# Nanobody design against ribosomal protein bL21

The target was large ribosomal subunit protein bL21 from the Microgenomates group.

Target sequence: MKYAIIATSGTQYKIEENQIITVDKLEGEKDSTGKITSILLVVDDDKIEIGNPTVKNATVEYQIINQYQGDKVRVSKFKAKSRYRKTMGFRAQLTDIKIIKINL

Starting nanobody, numbered sequentially along the chain: EVQLAESGGGLVEPGGSLRLSCAASGRTSSIFAMGWGRQAPGKQRELVATILNDGRTGYVDSVKGRFTISRDNAKNTVYLQMNSLKPEDTAVYYCNALYFLTRSRLDDSWGQGTQVTVSS

Backbone model:
Amino acid sequence: MKYAIIATSGTQYKIEENQIITVDKLEGEKDSTGKITSILLVVDDDKIEIGNPTVKNATVEYQIINQYQGDKVRVSKFKAKSRYRKTMGFRAQLTDIKIIKINL
Amino acid sequence: EVQLAESGGGLVEPGGSLRLSCAASGRTSSIFAMGWGRQAPGKQRELVATILNDGRTGYVDSVKGRFTISRDNAKNTVYLQMNSLKPEDTAVYYCNALYFLTRSRLDDSWGQGTQVTVSS
């Protein structure tokens, strides 16, 4: 069994080859490929490589499947002295990627 | 959220031993991995040992053969047995947990740290 823990956009993901996952936005057009080098851990059967802080020479290749916005989230703010409410619309920018290969 | 409480640090002579403990609480059923990192003065924090939820362990080269990570599942507690300690092992040691937020997305928690000082 082979998988990795990657760090991207301030968060971490457990990933396996051929898996499609949704991450916070990565730059690139649909169908383009990219490479992640911030690999914190790689597991390959009984072998574990832990990073210091990243696993040296490890990379993850991926293909961008989709770029889209998540569901709209409203943020309400309260300013104590003025007691007014500000409503803002927000949508997360998301990328679906297919994990092509975990290189060790 | 997962909360971590570590203990066991102290002052020890070169060649000595210490055992660190870390108790986890909160969303412990979602834990994927627990481990230990350390941060020496002026250096970046580094993971040194990890234990996965399936029991497999990993170590960085600088501690292999000297440090042993283990877990007591009944207590949600991990231990770091540190033997043959060297002055270079002097650091604040932090317990770490990786836990699932979703099926693939992880978050981490770090303890407040426990000082280990190896000095004659």

All structures and effects on binding were computed, and none was tested experimentally.

## The CDR loops and the target's strands

The first candidate carried p.Phe32Leu + p.Arg56Leu + p.Leu98Ile + p.Asp108Glu. In CDR1, Phe32 had rested against target Tyr3, Ile5 and Lys14, while Arg56 in CDR2 hydrogen-bonded to the target's Asp45 backbone. Leu98 and Asp108 in CDR3 had grazed target Gln12. The candidate ranked far worse than the start. It had no reliable modeled placement, and no single mutation could be blamed.

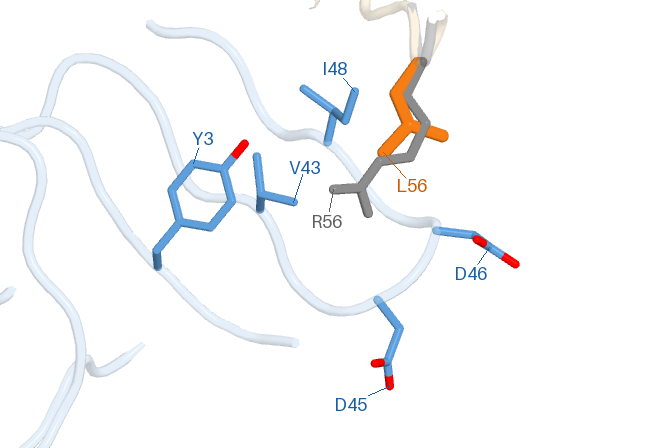
p.Arg56Leu overlaid on the earlier pose near target Val43, Asp45 and Ile48, with the old side chain gray, the new one orange and target residues blue. Dashes in these pictures mark polar contacts in a single prediction; only those that persist from model to model count as bonds in the text.

Next came p.Arg105Lys + p.Asp108Glu in CDR3, where Arg105 had lain against target Thr11 and Tyr13 and hydrogen-bonded to Thr11. The pair ranked better and became the best design so far. Lys105 kept the packing without that bond, while Glu108 hydrogen-bonded to target Gln12. Glutamate's extra reach may have helped, although neither mutation was tried alone.

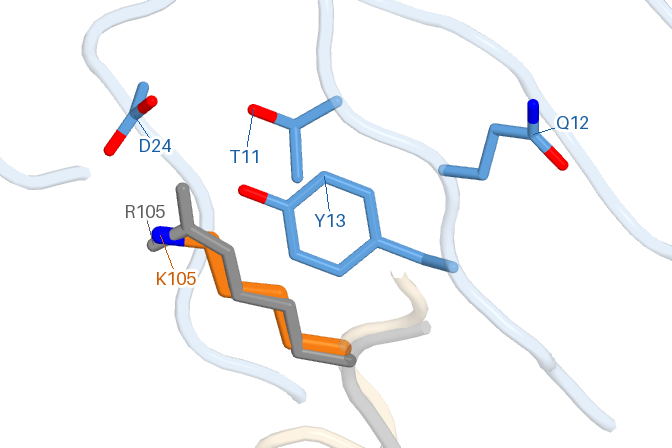
p.Arg105Lys beside target Thr11, Tyr13 and Asp24.

The single mutation p.Arg56Leu removed an arginine that had bonded to the target's Asp45 backbone and leaned on its Ile48. It came out ahead in the prediction and was kept. Leu56 settled against target Val43, Asp46 and Ile48, although binder Thr50 stopped packing on target Ile50. Covering this largely nonpolar patch was probably worth more than the hydrogen bond.

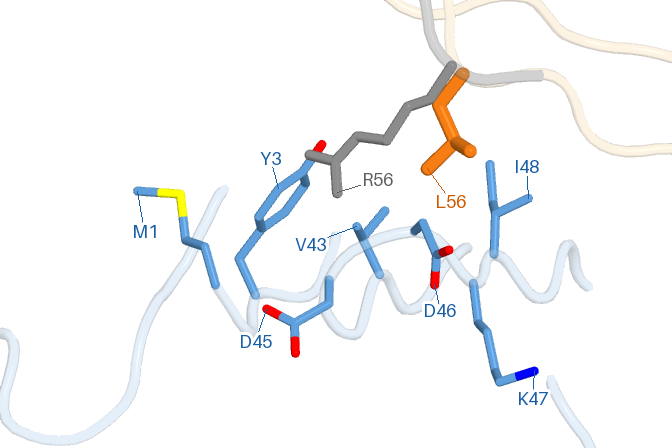
p.Arg56Leu among target Val43, Asp45, Asp46 and Ile48.

With p.Lys105Phe, an aromatic ring replaced the lysine lying along target Thr11 and Tyr13. This was predicted to be strongly deleterious. Phe105 kept Thr11 but lost Tyr13, while binder Thr50 regained target Ile50. Since arginine and lysine had both reached Tyr13, the site seemed to prefer a long, flexible, positive side chain.

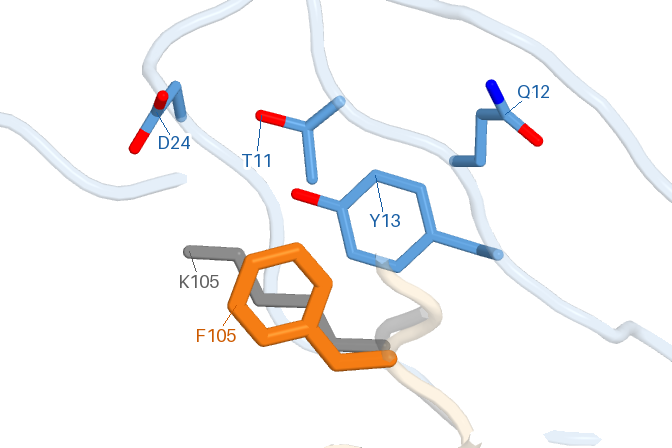
p.Lys105Phe near target Thr11, Tyr13 and Asp24.

In p.Leu106His + p.Glu108Asn, both positions faced target Gln12. Leu106 had paired with it backbone to backbone and packed against it and target Ile5; Glu108 had hydrogen-bonded to it. The candidate ranked far worse, and its placement was uncertain. A polar ring beside Ile5, a shorter reach from position 108, or both could have been responsible.

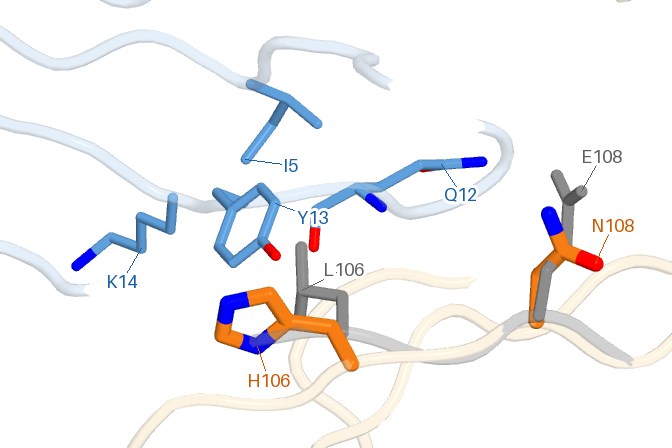
p.Leu106His + p.Glu108Asn overlaid on the earlier pose by target Ile5 and Gln12.

## CDR2 and the surface around target Ile48

The pair p.Leu52Phe + p.Leu56Phe enlarged two CDR2 leucines. Both had touched target Ile48, and Leu56 also its Val43 and Asp46. It came out far behind in the prediction. Phe52 moved to target Leu41 and Phe56 lay on target Val43, Asp45 and Asp46. Neither retained Ile48, suggesting that the rings together fitted poorly around it.

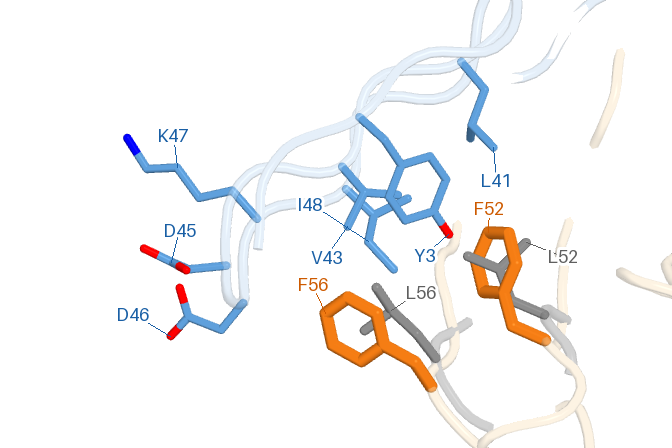
p.Leu52Phe + p.Leu56Phe around target Leu41, Val43 and Ile48.

Another candidate combined p.Thr50Ile + p.Leu56Tyr + p.Ser104Leu + p.Leu106Ile. Thr50 had skimmed target Leu41, Ile48 and Ile50 near the Leu56 patch. Ser104 had bonded to the target's Lys14 backbone and Gln19, and Leu106 to its Gln12 backbone. This ranked far worse. The nanobody adopted a different pose, with its Ile50 on target Met1 and Tyr3, Tyr56 on target Lys14, and Ile106 on target Ile5, Leu40 and Ile50. The new packing apparently did not replace the lost backbone pairing.

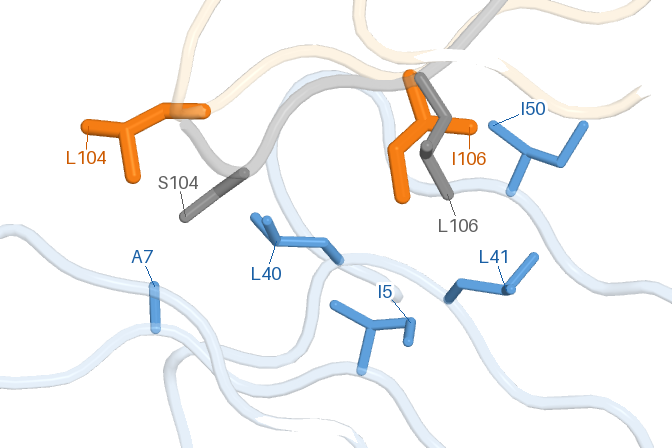
p.Ser104Leu + p.Leu106Ile near target Ile5, Leu40 and Ile50, with the old binder overlaid on the new pose.

The mutations p.Thr28Ile + p.Asp54Asn altered CDR1 and CDR2 residues that had no persistent target contact. They were predicted to be strongly deleterious. No dependable pose emerged, and the contacts offered no explanation.

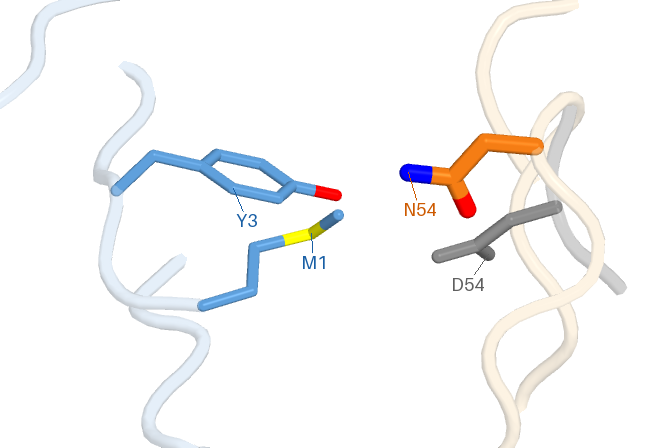
p.Asp54Asn near target Met1 and Tyr3.

On its own, p.Leu52His put a polar ring where leucine had touched target Ile48. It was predicted to be about neutral and was not kept. His52 hydrogen-bonded to target Tyr3 and packed against Tyr3, Leu41 and Ile48. Binder Leu47 gained target Ile50, and Thr50 gained both Ile48 and Ile50. However, binder Glu46 lost its bond to target Asn52 and Leu56 left target Val43, so gains and losses may have canceled.

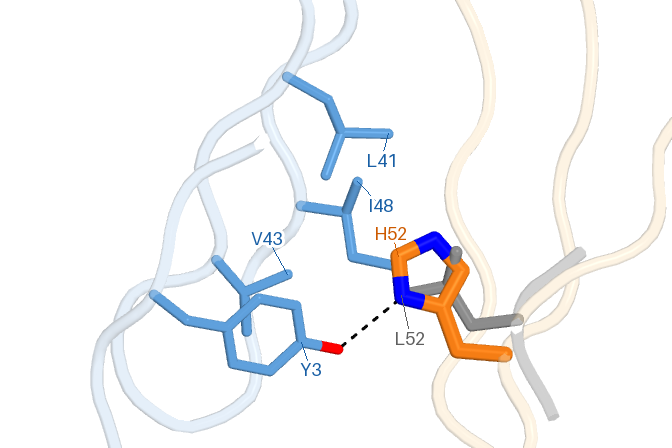
p.Leu52His among target Tyr3, Leu41 and Ile48.

The same mutation returned in p.Phe32Leu + p.Leu52His + p.Asn53Asp + p.Phe100Tyr. Phe32 had covered target Tyr3, Ile5 and Lys14, and Leu52 target Ile48. Asn53 had no lasting contact, while Phe100 in CDR3 rested on target Lys14. The combination ranked better and became the best design so far. His52 reproduced the previous gains and losses, Leu32 kept only Lys14, and Asp53 stayed free. Tyr100 added a hydrogen bond to Lys14 while still packing on it. That bond plausibly contributed, but the credit could not be divided.

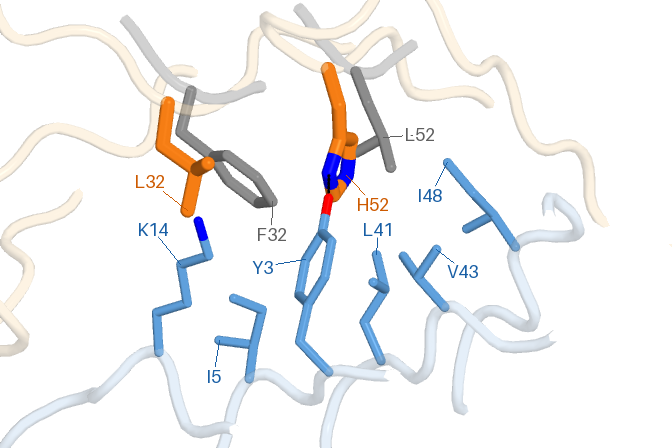
p.Phe32Leu + p.Leu52His near target Tyr3, Lys14 and Ile48.

The set p.Thr50Asn + p.Leu56Asn + p.Tyr100Met + p.Leu106Met touched both sides of the interface. Thr50 and Leu56 had shared target Ile48, Tyr100 had held target Lys14, and Leu106 now spanned target Ile5, Gln12, Tyr13 and Lys14. It came out far behind in the prediction, without a trustworthy pose. Placing polar amides on the Ile48 patch and removing the tyrosine hydroxyl were both possible causes.

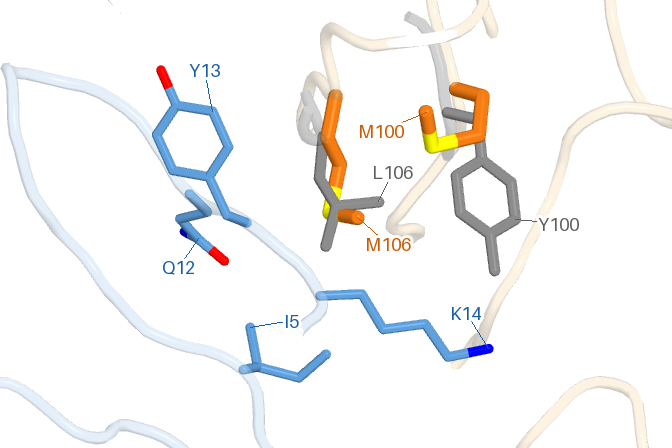
p.Tyr100Met + p.Leu106Met overlaid on the earlier pose by target Ile5, Gln12 and Lys14.

Two starting residues reappeared in p.His52Leu + p.Asp54Asn + p.Leu98Ile + p.Glu108Asp. His52 had bonded to target Tyr3 and Glu108 to target Gln12; Asp54 had brushed Tyr3, and Leu98 target Ile5 and Gln12. The candidate ranked worse. Leu52 lay on target Val43 and Ile48, Asn54 was free, Ile98 met Ile5, and Asp108 still bonded to Gln12, so that bond did not require glutamate. Binder Leu32 shifted from target Lys14 to Ile5, Leu47 left target Ile50, and Ser104 left target Ile21. These scattered losses may have added up.

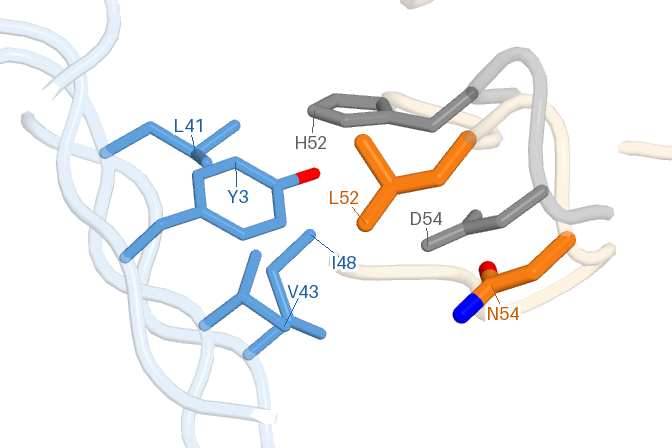
p.His52Leu + p.Asp54Asn near target Tyr3, Val43 and Ile48.

## The target strand from Thr11 to Lys14

With p.Leu32Gly, the CDR1 side chain resting on target Lys14 was removed. The candidate ranked far worse and could not be placed reliably. Because phenylalanine and leucine had both served here, nonpolar bulk probably mattered, though glycine may also have loosened the loop.

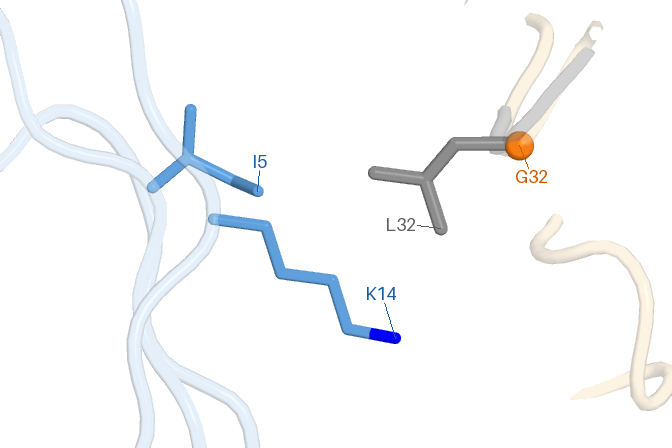
p.Leu32Gly overlaid on the earlier pose beside target Ile5 and Lys14.

The mutation p.Leu106Thr shortened a residue that had packed on target Ile5, Gln12, Tyr13 and Lys14 and bonded through its backbone to Thr11 and Gln12. It was predicted to be strongly deleterious. Thr106 kept the Gln12 backbone pairing and added a hydrogen bond to that residue, but lost the packing and the Thr11 bond. Elsewhere, His52 left target Leu41, Glu108 released target Gln12, and Lys105 lost a salt bridge it had acquired with target Asp24. Leucine's nonpolar body thus appeared to seat the surrounding interface.

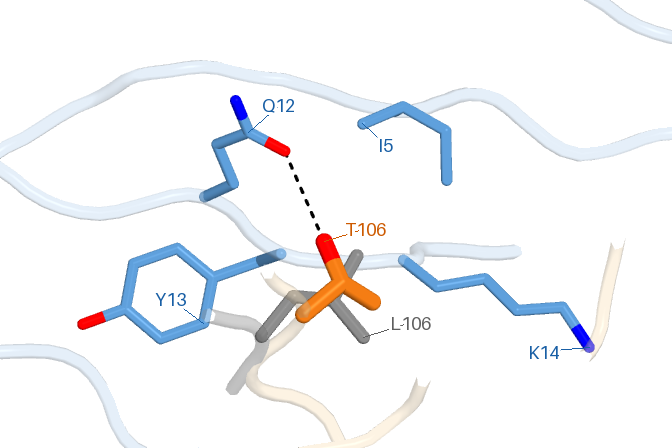
p.Leu106Thr against target Ile5, Gln12, Tyr13 and Lys14.

In p.Thr57Val + p.Gly58Met + p.Leu98Asp + p.Ser104Arg, Thr57 and Gly58 had lain at the edge of target Ile48, and Leu98 at the edge of target Ile5 and Gln12. Ser104 had bonded to target Lys14 and Gln19 and touched its Ile21. This ranked far worse, with no settled placement. Arginine may have crowded the serine's site, or aspartate may have suited the nonpolar Ile5 poorly.

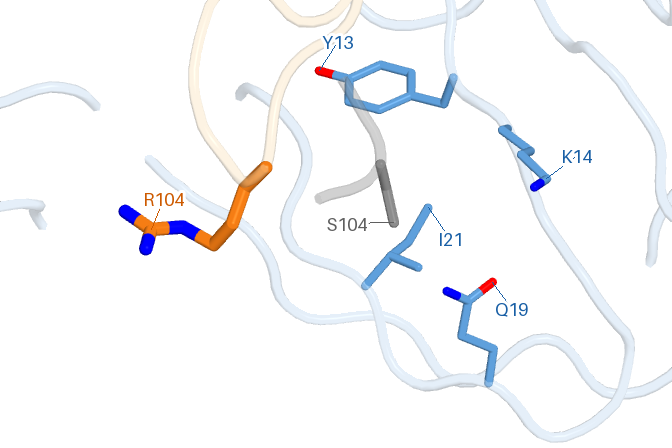
p.Ser104Arg overlaid on the earlier pose near target Lys14, Gln19 and Ile21.

The candidate p.Leu32Asp + p.Thr57Met + p.Tyr100Glu + p.Leu106Met put acids where Leu32 and Tyr100 had packed on target Lys14. Thr57 had grazed target Ile48, and Leu106 had bridged target Ile5 and the strand. It came out far behind in the prediction. Asp32 formed a salt bridge with Lys14, but Glu100 made no lasting contact, Met57 remained marginal, and Met106 lost Ile5 and the target Thr11 bond. Binder Thr50 and His52 also lost packing on target Ile48 and Tyr3, respectively. Charge pairing seemingly could not offset so much lost packing.

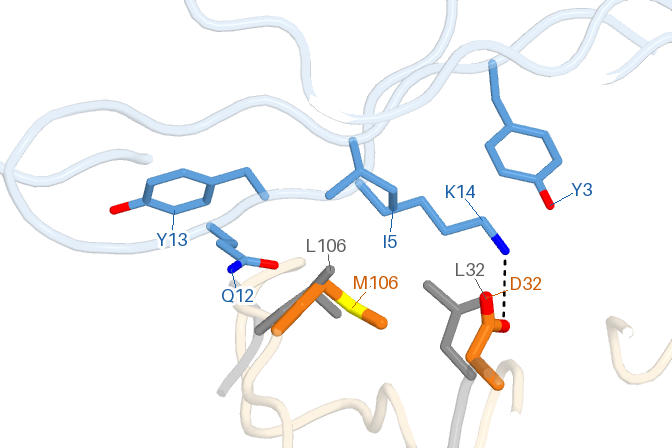
p.Leu32Asp + p.Leu106Met near target Ile5, Gln12 and Lys14.

With p.Asp54Glu + p.Thr57Ile + p.Leu98Phe + p.Leu106Val, Leu106 changed alongside residues that had only skirted target Tyr3, Ile48 and Ile5, respectively. The result ranked far worse. Glu54 and Ile57 stayed peripheral, while Phe98 reached target Ile5, Leu40 and Leu41. Val106 kept the target's Gln12 and Tyr13 but lost its Ile5, Thr11 and Lys14, and binder Glu108 lost its Gln12 bond. As with threonine, a shorter residue at 106 was a likely liability.

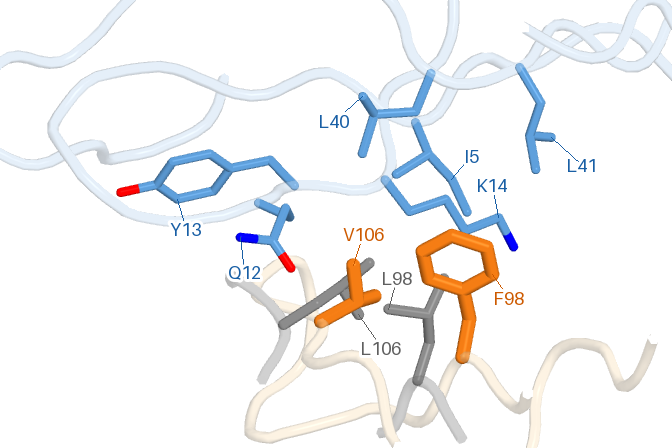
p.Leu98Phe + p.Leu106Val among target Ile5, Gln12, Leu40 and Leu41.

The combination p.Thr50Phe + p.Asp54Val + p.Tyr100Gln + p.Ser104Val replaced Thr50 on target Ile48 and Ile50, Asp54 near target Tyr3, Tyr100 on target Lys14, and Ser104 bonded to target Lys14 and Gln19. It was predicted to be strongly deleterious and gave no credible pose. Losing the tyrosine ring and serine hydroxyl may have mattered, but no cause was isolated.

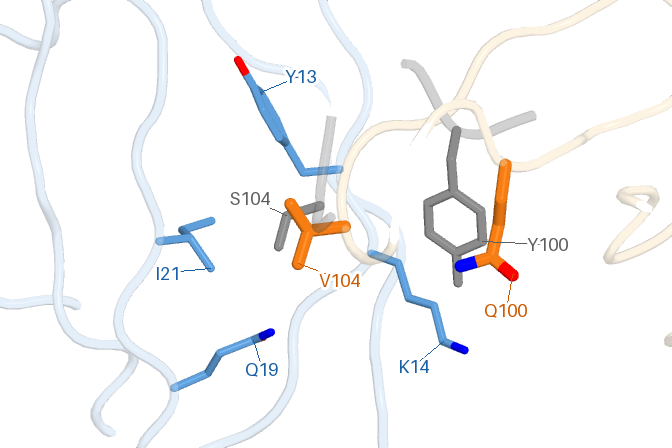
p.Tyr100Gln + p.Ser104Val overlaid on the earlier pose by target Lys14, Gln19 and Ile21.

## The interface as a whole

The best design overall carried p.Phe32Leu + p.Leu52His + p.Asn53Asp + p.Arg56Leu + p.Phe100Tyr + p.Arg105Lys + p.Asp108Glu. It ranked far better than the start, with a confidently predicted interface. Three of its mutations had appeared in the very first candidate, so a poorly ranked combination did not rule out its parts.

Final sequence: EVQLAESGGGLVEPGGSLRLSCAASGRTSSILAMGWGRQAPGKQRELVATIHDDGLTGYVDSVKGRFTISRDNAKNTVYLQMNSLKPEDTAVYYCNALYYLTRSKLDESWGQGTQVTVSS

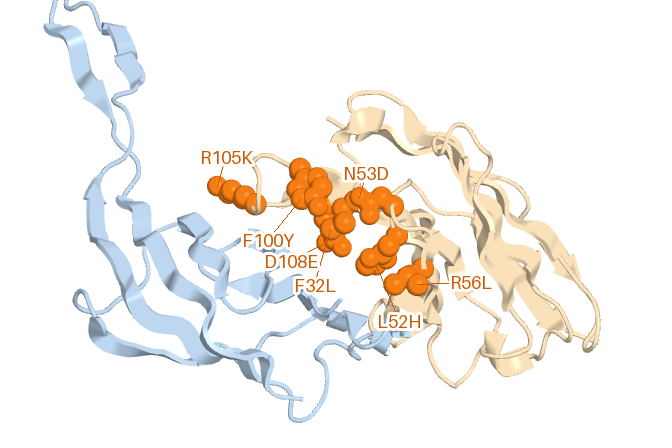
The final complex, with the target pale blue, the binder pale orange and side chains that differ from the start as orange spheres.

The predictions favored a CDR3 paired backbone to backbone with target Gln12 and Lys14. On the binder, they favored leucine at 106 to reach target Ile5, and a long, positive side chain at 105 near target Tyr13 and Asp24. Small, polar Ser104 and an acid at 108 supplied bonds to target Gln19 and Gln12, although their individual value was not isolated. Around target Lys14, the preference was for nonpolar bulk at binder position 32 and an aromatic residue at 100, with tyrosine adding a hydrogen bond.

On the target's nonpolar Ile48 and Ile50 patch, the predictions favored leucine at binder position 56, accompanied by Thr50 and framework Leu47 and Val60. Either leucine or histidine fitted at 52. They disfavored paired phenylalanines at 52 and 56, glycine at 32, phenylalanine at 105 and threonine at 106. Every other replacement of Leu106, and the exchange of packing around target Lys14 for acidic side chains, also appeared only in candidates that ranked far worse.